Designing a minibinder for a Maritimibacter ArsR family protein

The target is a bacterial regulatory protein of the ArsR family from Maritimibacter, possibly just one domain of it.

Target sequence: MTAPDNRTLDLFEALGHPLRLRMVEMMAAVDDLACTTLEAELPIAKSTISYHVKILSQAGLIDVRRDGRWFNYRLRRDVLKDQLTDFAASLDQPRAASDARYSPAGAAGKRAG

Starting binder sequence: QNAVEDLEWLIWHFERVADDEEDKGGEFAKELEDIAENLRPYLEDLKRTGRKSEELKRLLREFEERVGKKSPELYNILKQMIEEVLQ

Folding the sequences together gives this model.
């Protein structure tokens, strides 16, 4: 069990919404994503977008740069990757009670990215 | 906590909600634009002093109350970020 690590909880809460996953995927596709591009591509209210962008930012998953009256978003790729890798590594600690042959295939959960 | 960041997000959110309201012909679009503009001097003061003024808090509470009476839907969109600044 992870110690009280708000970053792990914040990670899964931030990613646990279809719109936020989609926004992360859009931000991952480029180096910097203009707020106007995000608003043009998603068929949802701009207020809904701003609410979800804030959640991603507060979870530490994106950088938000203000340029005048406009925002640009950048995914913190290494932060996100490190947190997911750490969580996956925590699953590789089977405890004492078992036959170690239990799950060699499920150890990493690695993705082509 | 980052009070400057909270207020920057609120101003941005008001601007996004104002655009949504204008697209719908909603009656609060102009007021939201005006409040977002009126909040910017408070943001500059907060950056300089590190303190949220009582006038800022009063302005936000009065607006939250007016919106809550007239449009529960709009209030639900705005309330969380307003309350974060009011803390």
């Amino acid at each position: 069990m992870t110690a009280p690590d708000n970053r792990t909880l914040d990670l899964f809460e931030a990613l646990g919404h279809p719109l936020r996953l989609r926004m992360v995927e859009m931000m991952a596709a480029v180096d910097d994503l203009a707020c106007t591009t995000l608003e043009a591509e998603l068929p949802i209210a701009k207020s809904t977008i701003s609410y979800h962008v804030k959640i991603l930012s507060q979870a530490g998953l994106i950088d938000v740069r203000r340029d005048g009256r406009w925002f640009n978003y950048r995914l913190r790729r290494d932060v996100l990757k490190d947190q997911l890798t750490d969580f996956a590594a925590s699953l590789d600690q089977p405890r004492a009670a078992s036959d170690a042959r239990y799950s060699p295939a499920g150890a990493a959960g690695k993705r082509a990215g | 906590q980052n009070a400057v960041e909270d207020l920057e997000w609120l101003i941005w959110h008001f601007e996004r909600v104002a655009d949504d309201e204008e697209d719908k012909g909603g009656e609060f679009a102009k007021e939201l634009e005006d409040i977002a503009e009126n909040l910017r001097p408070y943001l500059e003061d907060l950056k300089r002093t590190g303190r949220k003024s009582e006038e800022l808090k009063r302005l936000l509470r009065e607006f939250e109350e007016r919106v809550g009476k007239k449009s529960p839907e709009l209030y639900n969109i705005l309330k969380q970020m307003i309350e974060e600044v009011l803390q």

None of these binders has been made or tested, and every structure and binding effect is a computed prediction.

1. If the starting binder acquires Val17 to Tyr and Glu84 to Ile, which way does binding move? Result: Sharply downward, the prediction says. Val17, in the binder's first helix, rests on target Ser47, while Glu84, in its fourth, forms a salt bridge with target Lys54. The variant has no reliable bound structure. Tyrosine may crowd a small site, and isoleucine cannot pair with a charge, but the two effects cannot be separated.

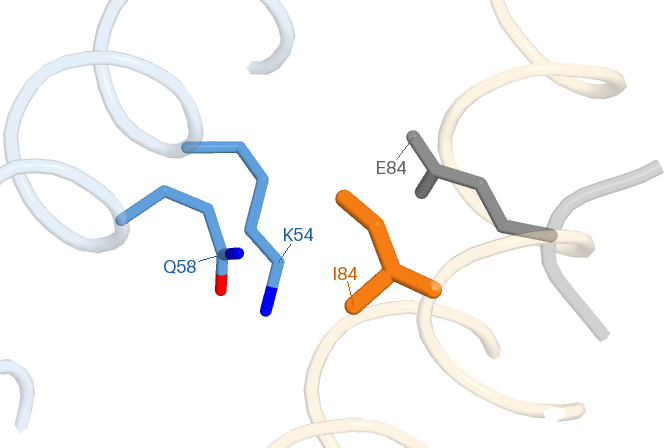
Glu84 to Ile near target Lys54 and Gln58, with the old side chain gray, the new one orange and target residues blue. Here and below, any dashes link polar atoms that lie close in one sampled model; only those that persist from model to model count as bonds in the text.

2. Suppose we introduce His13 to Phe and Ile77 to His: what happens to binding? Result: Predicted binding increases. In the first helix, Phe13 gives up histidine's hydrogen bond to target Ser50, keeps the contact with Ser47 and reaches Tyr51. In the fourth, Ile77 only grazes target Ser47, whereas His77 lies against Tyr51. Two rings meeting that tyrosine may explain the gain, along with new hydrogen bonds from binder Asp6 to target Gln58 and binder Glu73 to target Thr48. Both substitutions are carried forward.

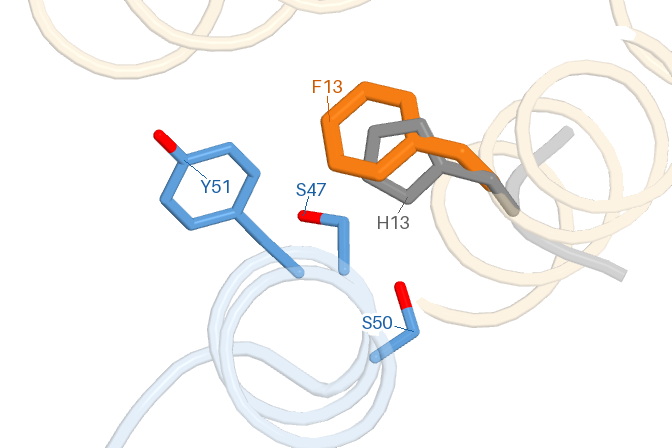
His13 to Phe beside target Ser47, Ser50 and Tyr51.

3. Is the variant with Glu15 to Gln and Glu73 to Tyr a downgrade from the best design so far? Result: Yes, a predicted downgrade. Glu73, in the fourth helix, touches and hydrogen-bonds to target Thr48, but its replacement finds no lasting partner. In the first helix, Glu15 has no stable contact at this stage, and Gln15 merely brushes target Arg69. The lost hydrogen bond may contribute, though contacts around binder Trp9 and Trp12 also shift.

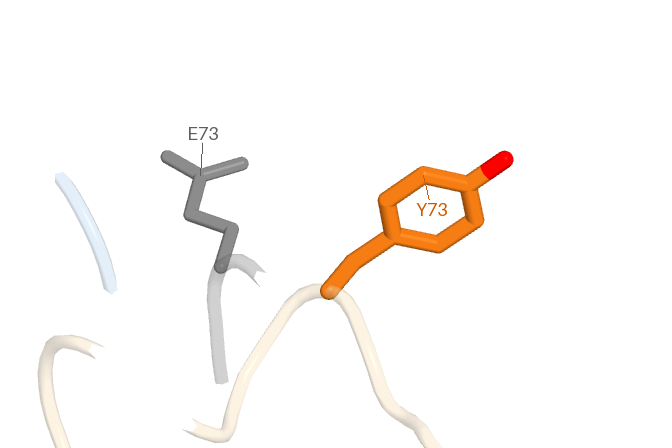
Glu73 to Tyr, with the old binder overlaid on the new pose and no target residue near enough to draw.

4. Do Val4 to Ala and His77 to Leu hurt binding? Result: Yes, they are predicted to hurt. Position 4, early in the first helix, makes no sustained target contact with either side chain. Leu77 still leans on target Tyr51, but binder Glu73 loses its hold on target Thr48. Histidine's polar ring may support this local arrangement better than leucine, although an indirect effect of Ala4 remains possible.

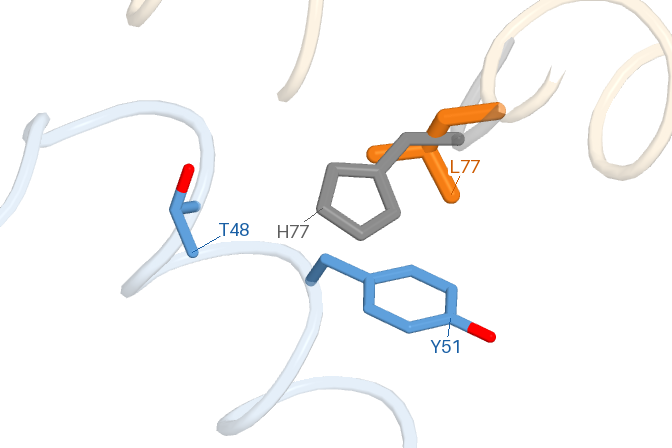
His77 to Leu beside target Thr48 and Tyr51.

5. If the best design so far acquires Asp19 to Glu and Ala29 to Glu, which way does binding move? Result: Upward, according to the prediction. Asp19, in the first helix, hardly reaches target Lys46, whereas glutamate, one carbon longer, forms a salt bridge with it. Position 29, in the second helix, has no regular target contact before or after. The added reach is the likelier explanation, though it is not tested alone. Both substitutions are kept.

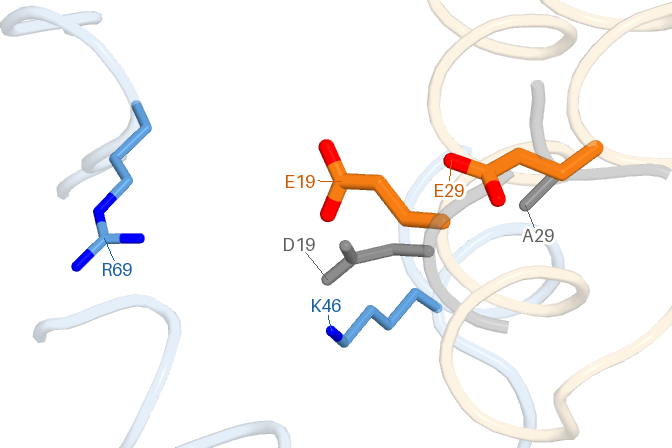
Asp19 to Glu and Ala29 to Glu, shown with target Lys46 and Arg69.

6. Suppose we introduce Glu15 to Met and Glu19 to Thr: what happens to binding? Result: Predicted binding decreases steeply. In the best design so far, Glu15 now pairs with target Arg66, and Glu19 with target Lys46. Both salt bridges disappear, leaving Met15 skimming target Phe71 and Thr19 resting on target Arg69. Binder Phe13 also leaves target Tyr51. New salt bridges from binder Asp20 and Glu33 apparently cannot make up for these losses.

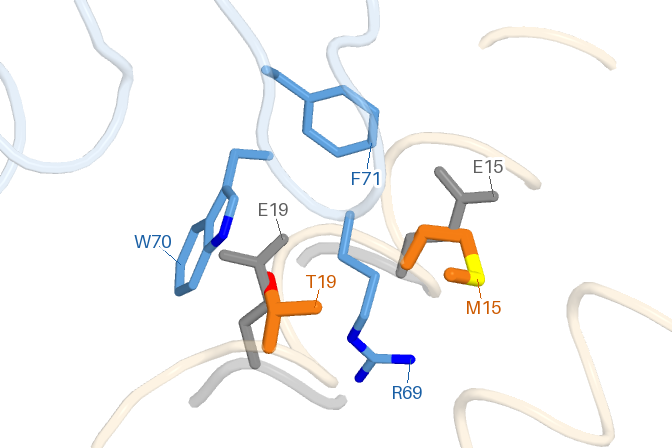
Glu19 to Thr and Glu15 to Met near target Arg69, Trp70 and Phe71, with the old binder overlaid on the new pose.

7. Should the variant with Glu15 to Ala and Met81 to Val be considered a downgrade? Result: Yes, a severe one in the prediction. Alanine cannot keep the salt bridge to target Arg66. Met81, in the fourth helix, lies across target Tyr51 and Lys54, a span that short, branched valine may be unable to cover. No dependable complex emerges, and either substitution could be responsible.

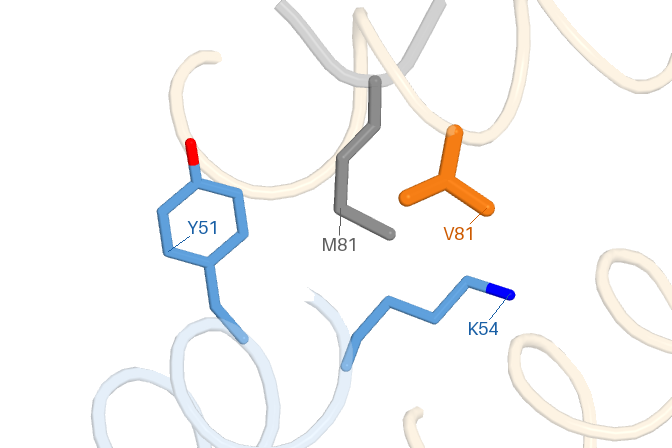
Met81 to Val beside target Tyr51 and Lys54.

8. Do Glu15 to Asp and Arg16 to Tyr hurt binding? Result: Yes, predicted binding suffers badly. Asp15 keeps the salt bridge to target Arg66. Arg16, in the first helix, pairs with target Glu39 and lies along Lys46, Ser47, Ser50 and Phe71. Tyr16 trades that salt bridge for a hydrogen bond and reaches target Cys35 and Ile49. However, binder Phe13 loses target Tyr51, and binder Glu19 loses its bridge to target Lys46. The bulky ring or the shorter acid may pull the helix out of place, so local gains can mislead.

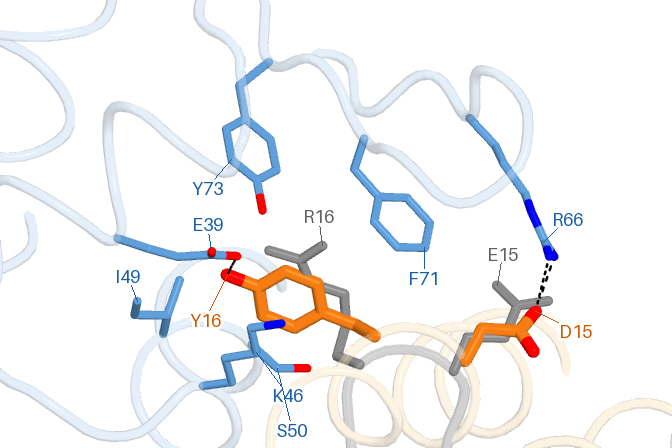
Arg16 to Tyr and Glu15 to Asp among target Glu39, Lys46, Ile49, Ser50, Arg66 and Phe71, with the old binder overlaid on the new pose.

9. If the best design so far acquires Glu15 to Ala and Glu19 to Ser, which way does binding move? Result: Far downward, by prediction. These small, neutral side chains cannot form the salt bridges to target Arg66 and Lys46, and the binder has no trustworthy placement. As in trial 6, removing both acids seems poorly suited to this positively charged surface.

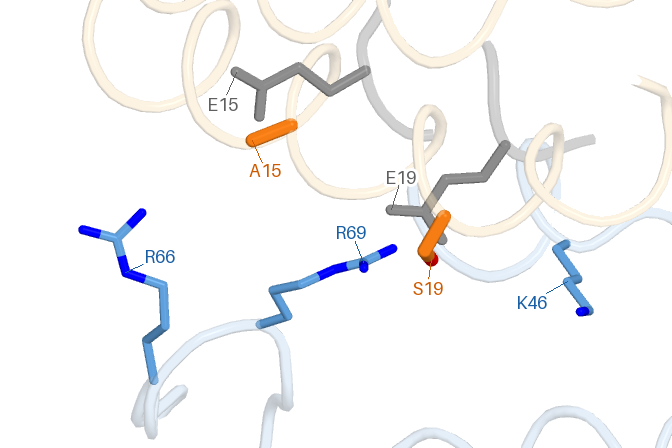
Glu19 to Ser and Glu15 to Ala near target Lys46, Arg66 and Arg69.

10. Suppose we introduce Glu15 to Val and Glu84 to Lys: what happens to binding? Result: Binding is expected to decrease. Val15 loses target Arg66 and finds no consistent substitute. Lys84 replaces a salt bridge to target Lys54 with a glancing contact between like charges. Binder Glu19 also loses its bridge to target Lys46. Weaker charge pairing probably accounts for the decline.

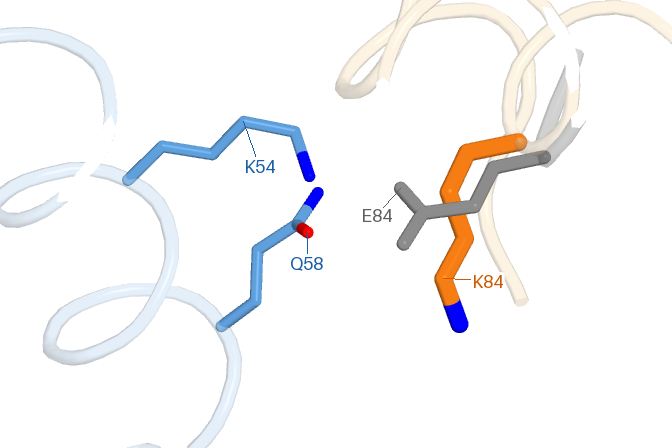
Glu84 to Lys near target Lys54 and Gln58.

11. Is the variant with Arg16 to Phe and Asp23 to Ser a downgrade? Result: Yes, a large predicted downgrade. The substitutions remove the charges that pair Arg16 with target Glu39 and Asp23, farther along the first helix, with target Lys46. No convincing bound arrangement remains. Those losses could matter, as could the rigid ring at position 16, but this trial cannot distinguish them.

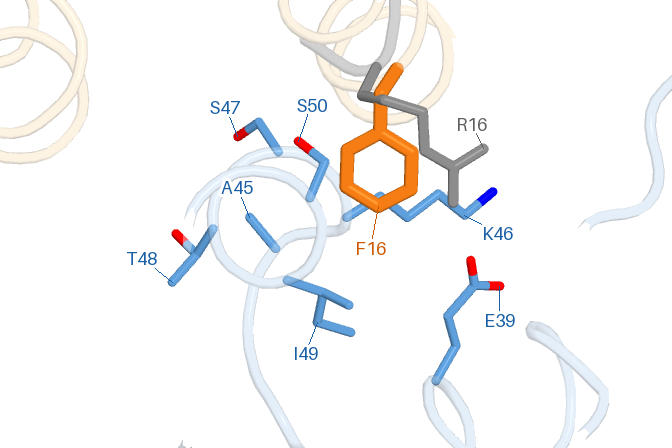
Arg16 to Phe near target Glu39, Lys46, Ser47 and Ser50, with the variant overlaid on the earlier design's pose.

12. Do Phe13 to Asn and Gln80 to Val hurt binding? Result: Yes, heavily, in the prediction. Phe13 covers target Ser47 and Tyr51, while Gln80, in the fourth helix, hydrogen-bonds to the same tyrosine. Asparagine lacks the broad ring and valine lacks the polar group, so support for Tyr51 probably weakens from both helices. The variant's position on the target is left uncertain.

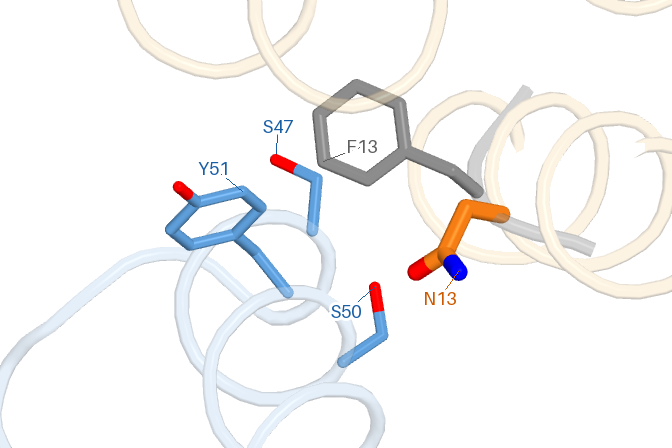
Phe13 to Asn near target Ser47, Ser50 and Tyr51, with the variant overlaid on the earlier design's pose.

13. If the best design so far acquires Asp6 to Asn and Trp12 to Ile, which way does binding move? Result: The prediction moves upward. Both sit in the first helix. Asn6 preserves the hydrogen bond to target Gln58 without a charge. Trp12 touches target Ser50, Val53 and Phe71, whereas Ile12 keeps Phe71 and adds Arg66. Binder Trp9 gains target Val64, and binder Arg16 hydrogen-bonds to the backbone of target Arg69. The smaller side chain may let the helix settle against the target's strands, though Asn6 could share the credit. Both substitutions are carried forward.

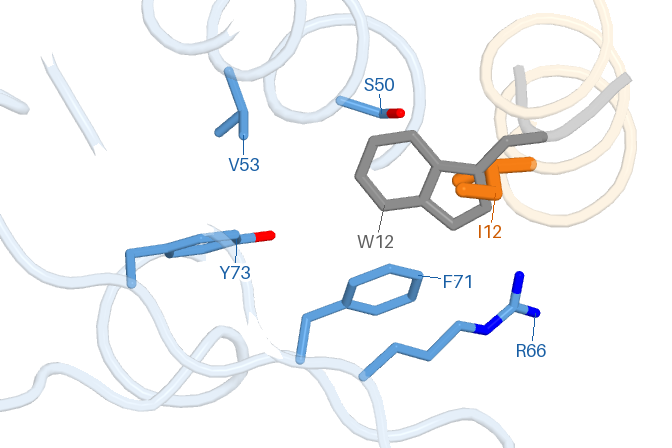
Trp12 to Ile among target Ser50, Val53, Arg66, Phe71 and Tyr73.

14. Suppose we introduce Phe13 to Asn and Glu73 to Tyr: what happens to binding? Result: Predicted binding falls sharply. The binder gives up the ring against target Ser47 and Tyr51 and the acid that hydrogen-bonds to target Thr48, and no credible complex results. Each substitution also appears in an earlier losing pair, which casts suspicion on both without isolating either.

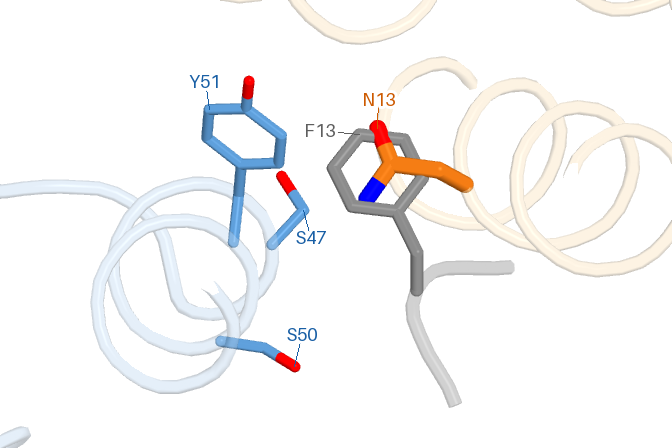
Phe13 to Asn beside target Ser47, Ser50 and Tyr51.

15. Should the variant with Arg16 to Ala and Leu74 to Ile be considered a downgrade? Result: No, it is predicted to be essentially a lateral move. Ala16 still touches target Lys46 and Ser47, but loses Ser50, Phe71 and the hydrogen bond to Arg69. Position 74, in the fourth helix, only grazes target Ser47 either way. Binder Glu73 and His77 also lose their links to target Thr48. The contacts do not explain why so little changes, but arginine appears dispensable here. The best design so far stays in place.

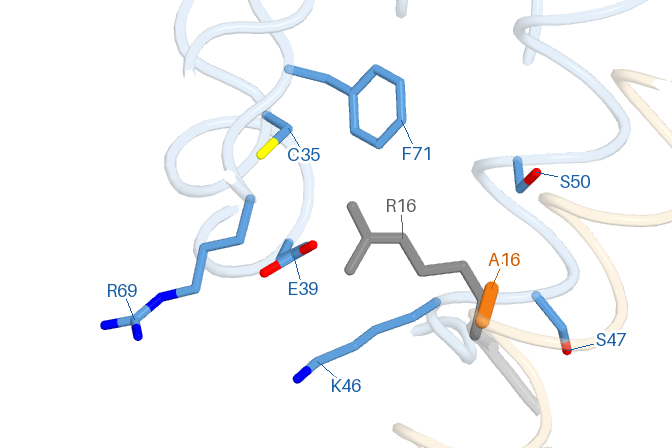
Arg16 to Ala among target Glu39, Lys46, Ser47, Ser50, Arg69 and Phe71.

16. Do Trp9 to Glu and Arg16 to Tyr hurt binding? Result: Yes, the predicted harm is large. Trp9, in the first helix, spreads over target Val53, Lys54 and Val64, a largely nonpolar patch that a charged glutamate is unlikely to suit. Position 16 again receives a bulky ring in place of a flexible chain. The binder cannot be placed with confidence, and either change could be the cause.

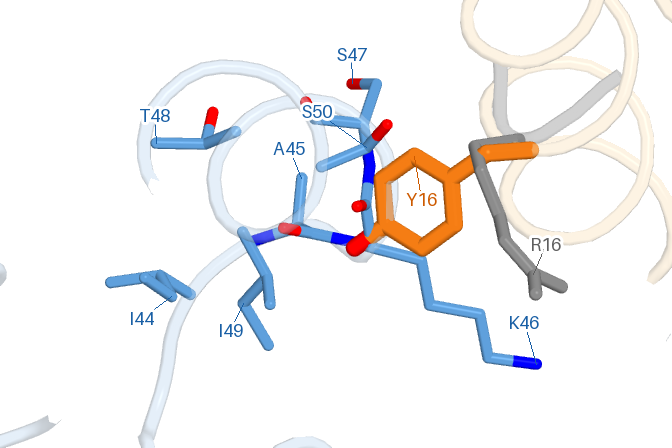
Arg16 to Tyr near target Lys46, Ser47, Ile49 and Ser50, with the variant overlaid on the earlier design's pose.

The best design overall comes from trial 13. It carries Asp6 to Asn, Trp12 to Ile, His13 to Phe, Asp19 to Glu, Ala29 to Glu and Ile77 to His. It has a confidently modelled interface and is predicted to bind far better than the starting design.

Final binder sequence: QNAVENLEWLIIFFERVAEDEEDKGGEFEKELEDIAENLRPYLEDLKRTGRKSEELKRLLREFEERVGKKSPELYNHLKQMIEEVLQ

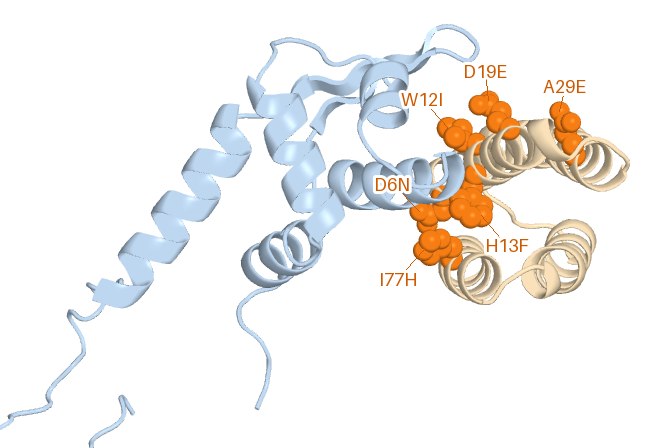
The whole final complex, with the target pale blue, the binder pale orange and side chains that differ from the start as orange spheres.

What does this target want from a binder? Because substitutions come in pairs, each preference is an inference. The predictions favor nonpolar packing from the binder's first helix: a large Trp9 over target Val53, Lys54 and Val64, a more compact Ile12 against Arg66 and Phe71, and an aromatic Phe13 on Ser47 and Tyr51. From the fourth helix, they favor surrounding target Tyr51 with the ring of His77, the amide of Gln80 and the long chain of Met81.

Around this core, the predictions favor long acidic side chains: binder Glu15 for target Arg66, Glu19 for Lys46 and Arg69, and Glu84 for Lys54. Polar groups complete the modelled interface, with binder Asn6 bonding to target Gln58, Asp20 to Ser47 and the backbone around Lys46, and Glu73 to Thr48.

The predictions disfavor replacing those glutamates, swapping Trp9 or Phe13 for smaller polar residues, or shortening Met81. Position 16 appears to accept arginine or alanine, but every variant with an aromatic ring there is predicted to bind far worse, even when the ring adds contacts.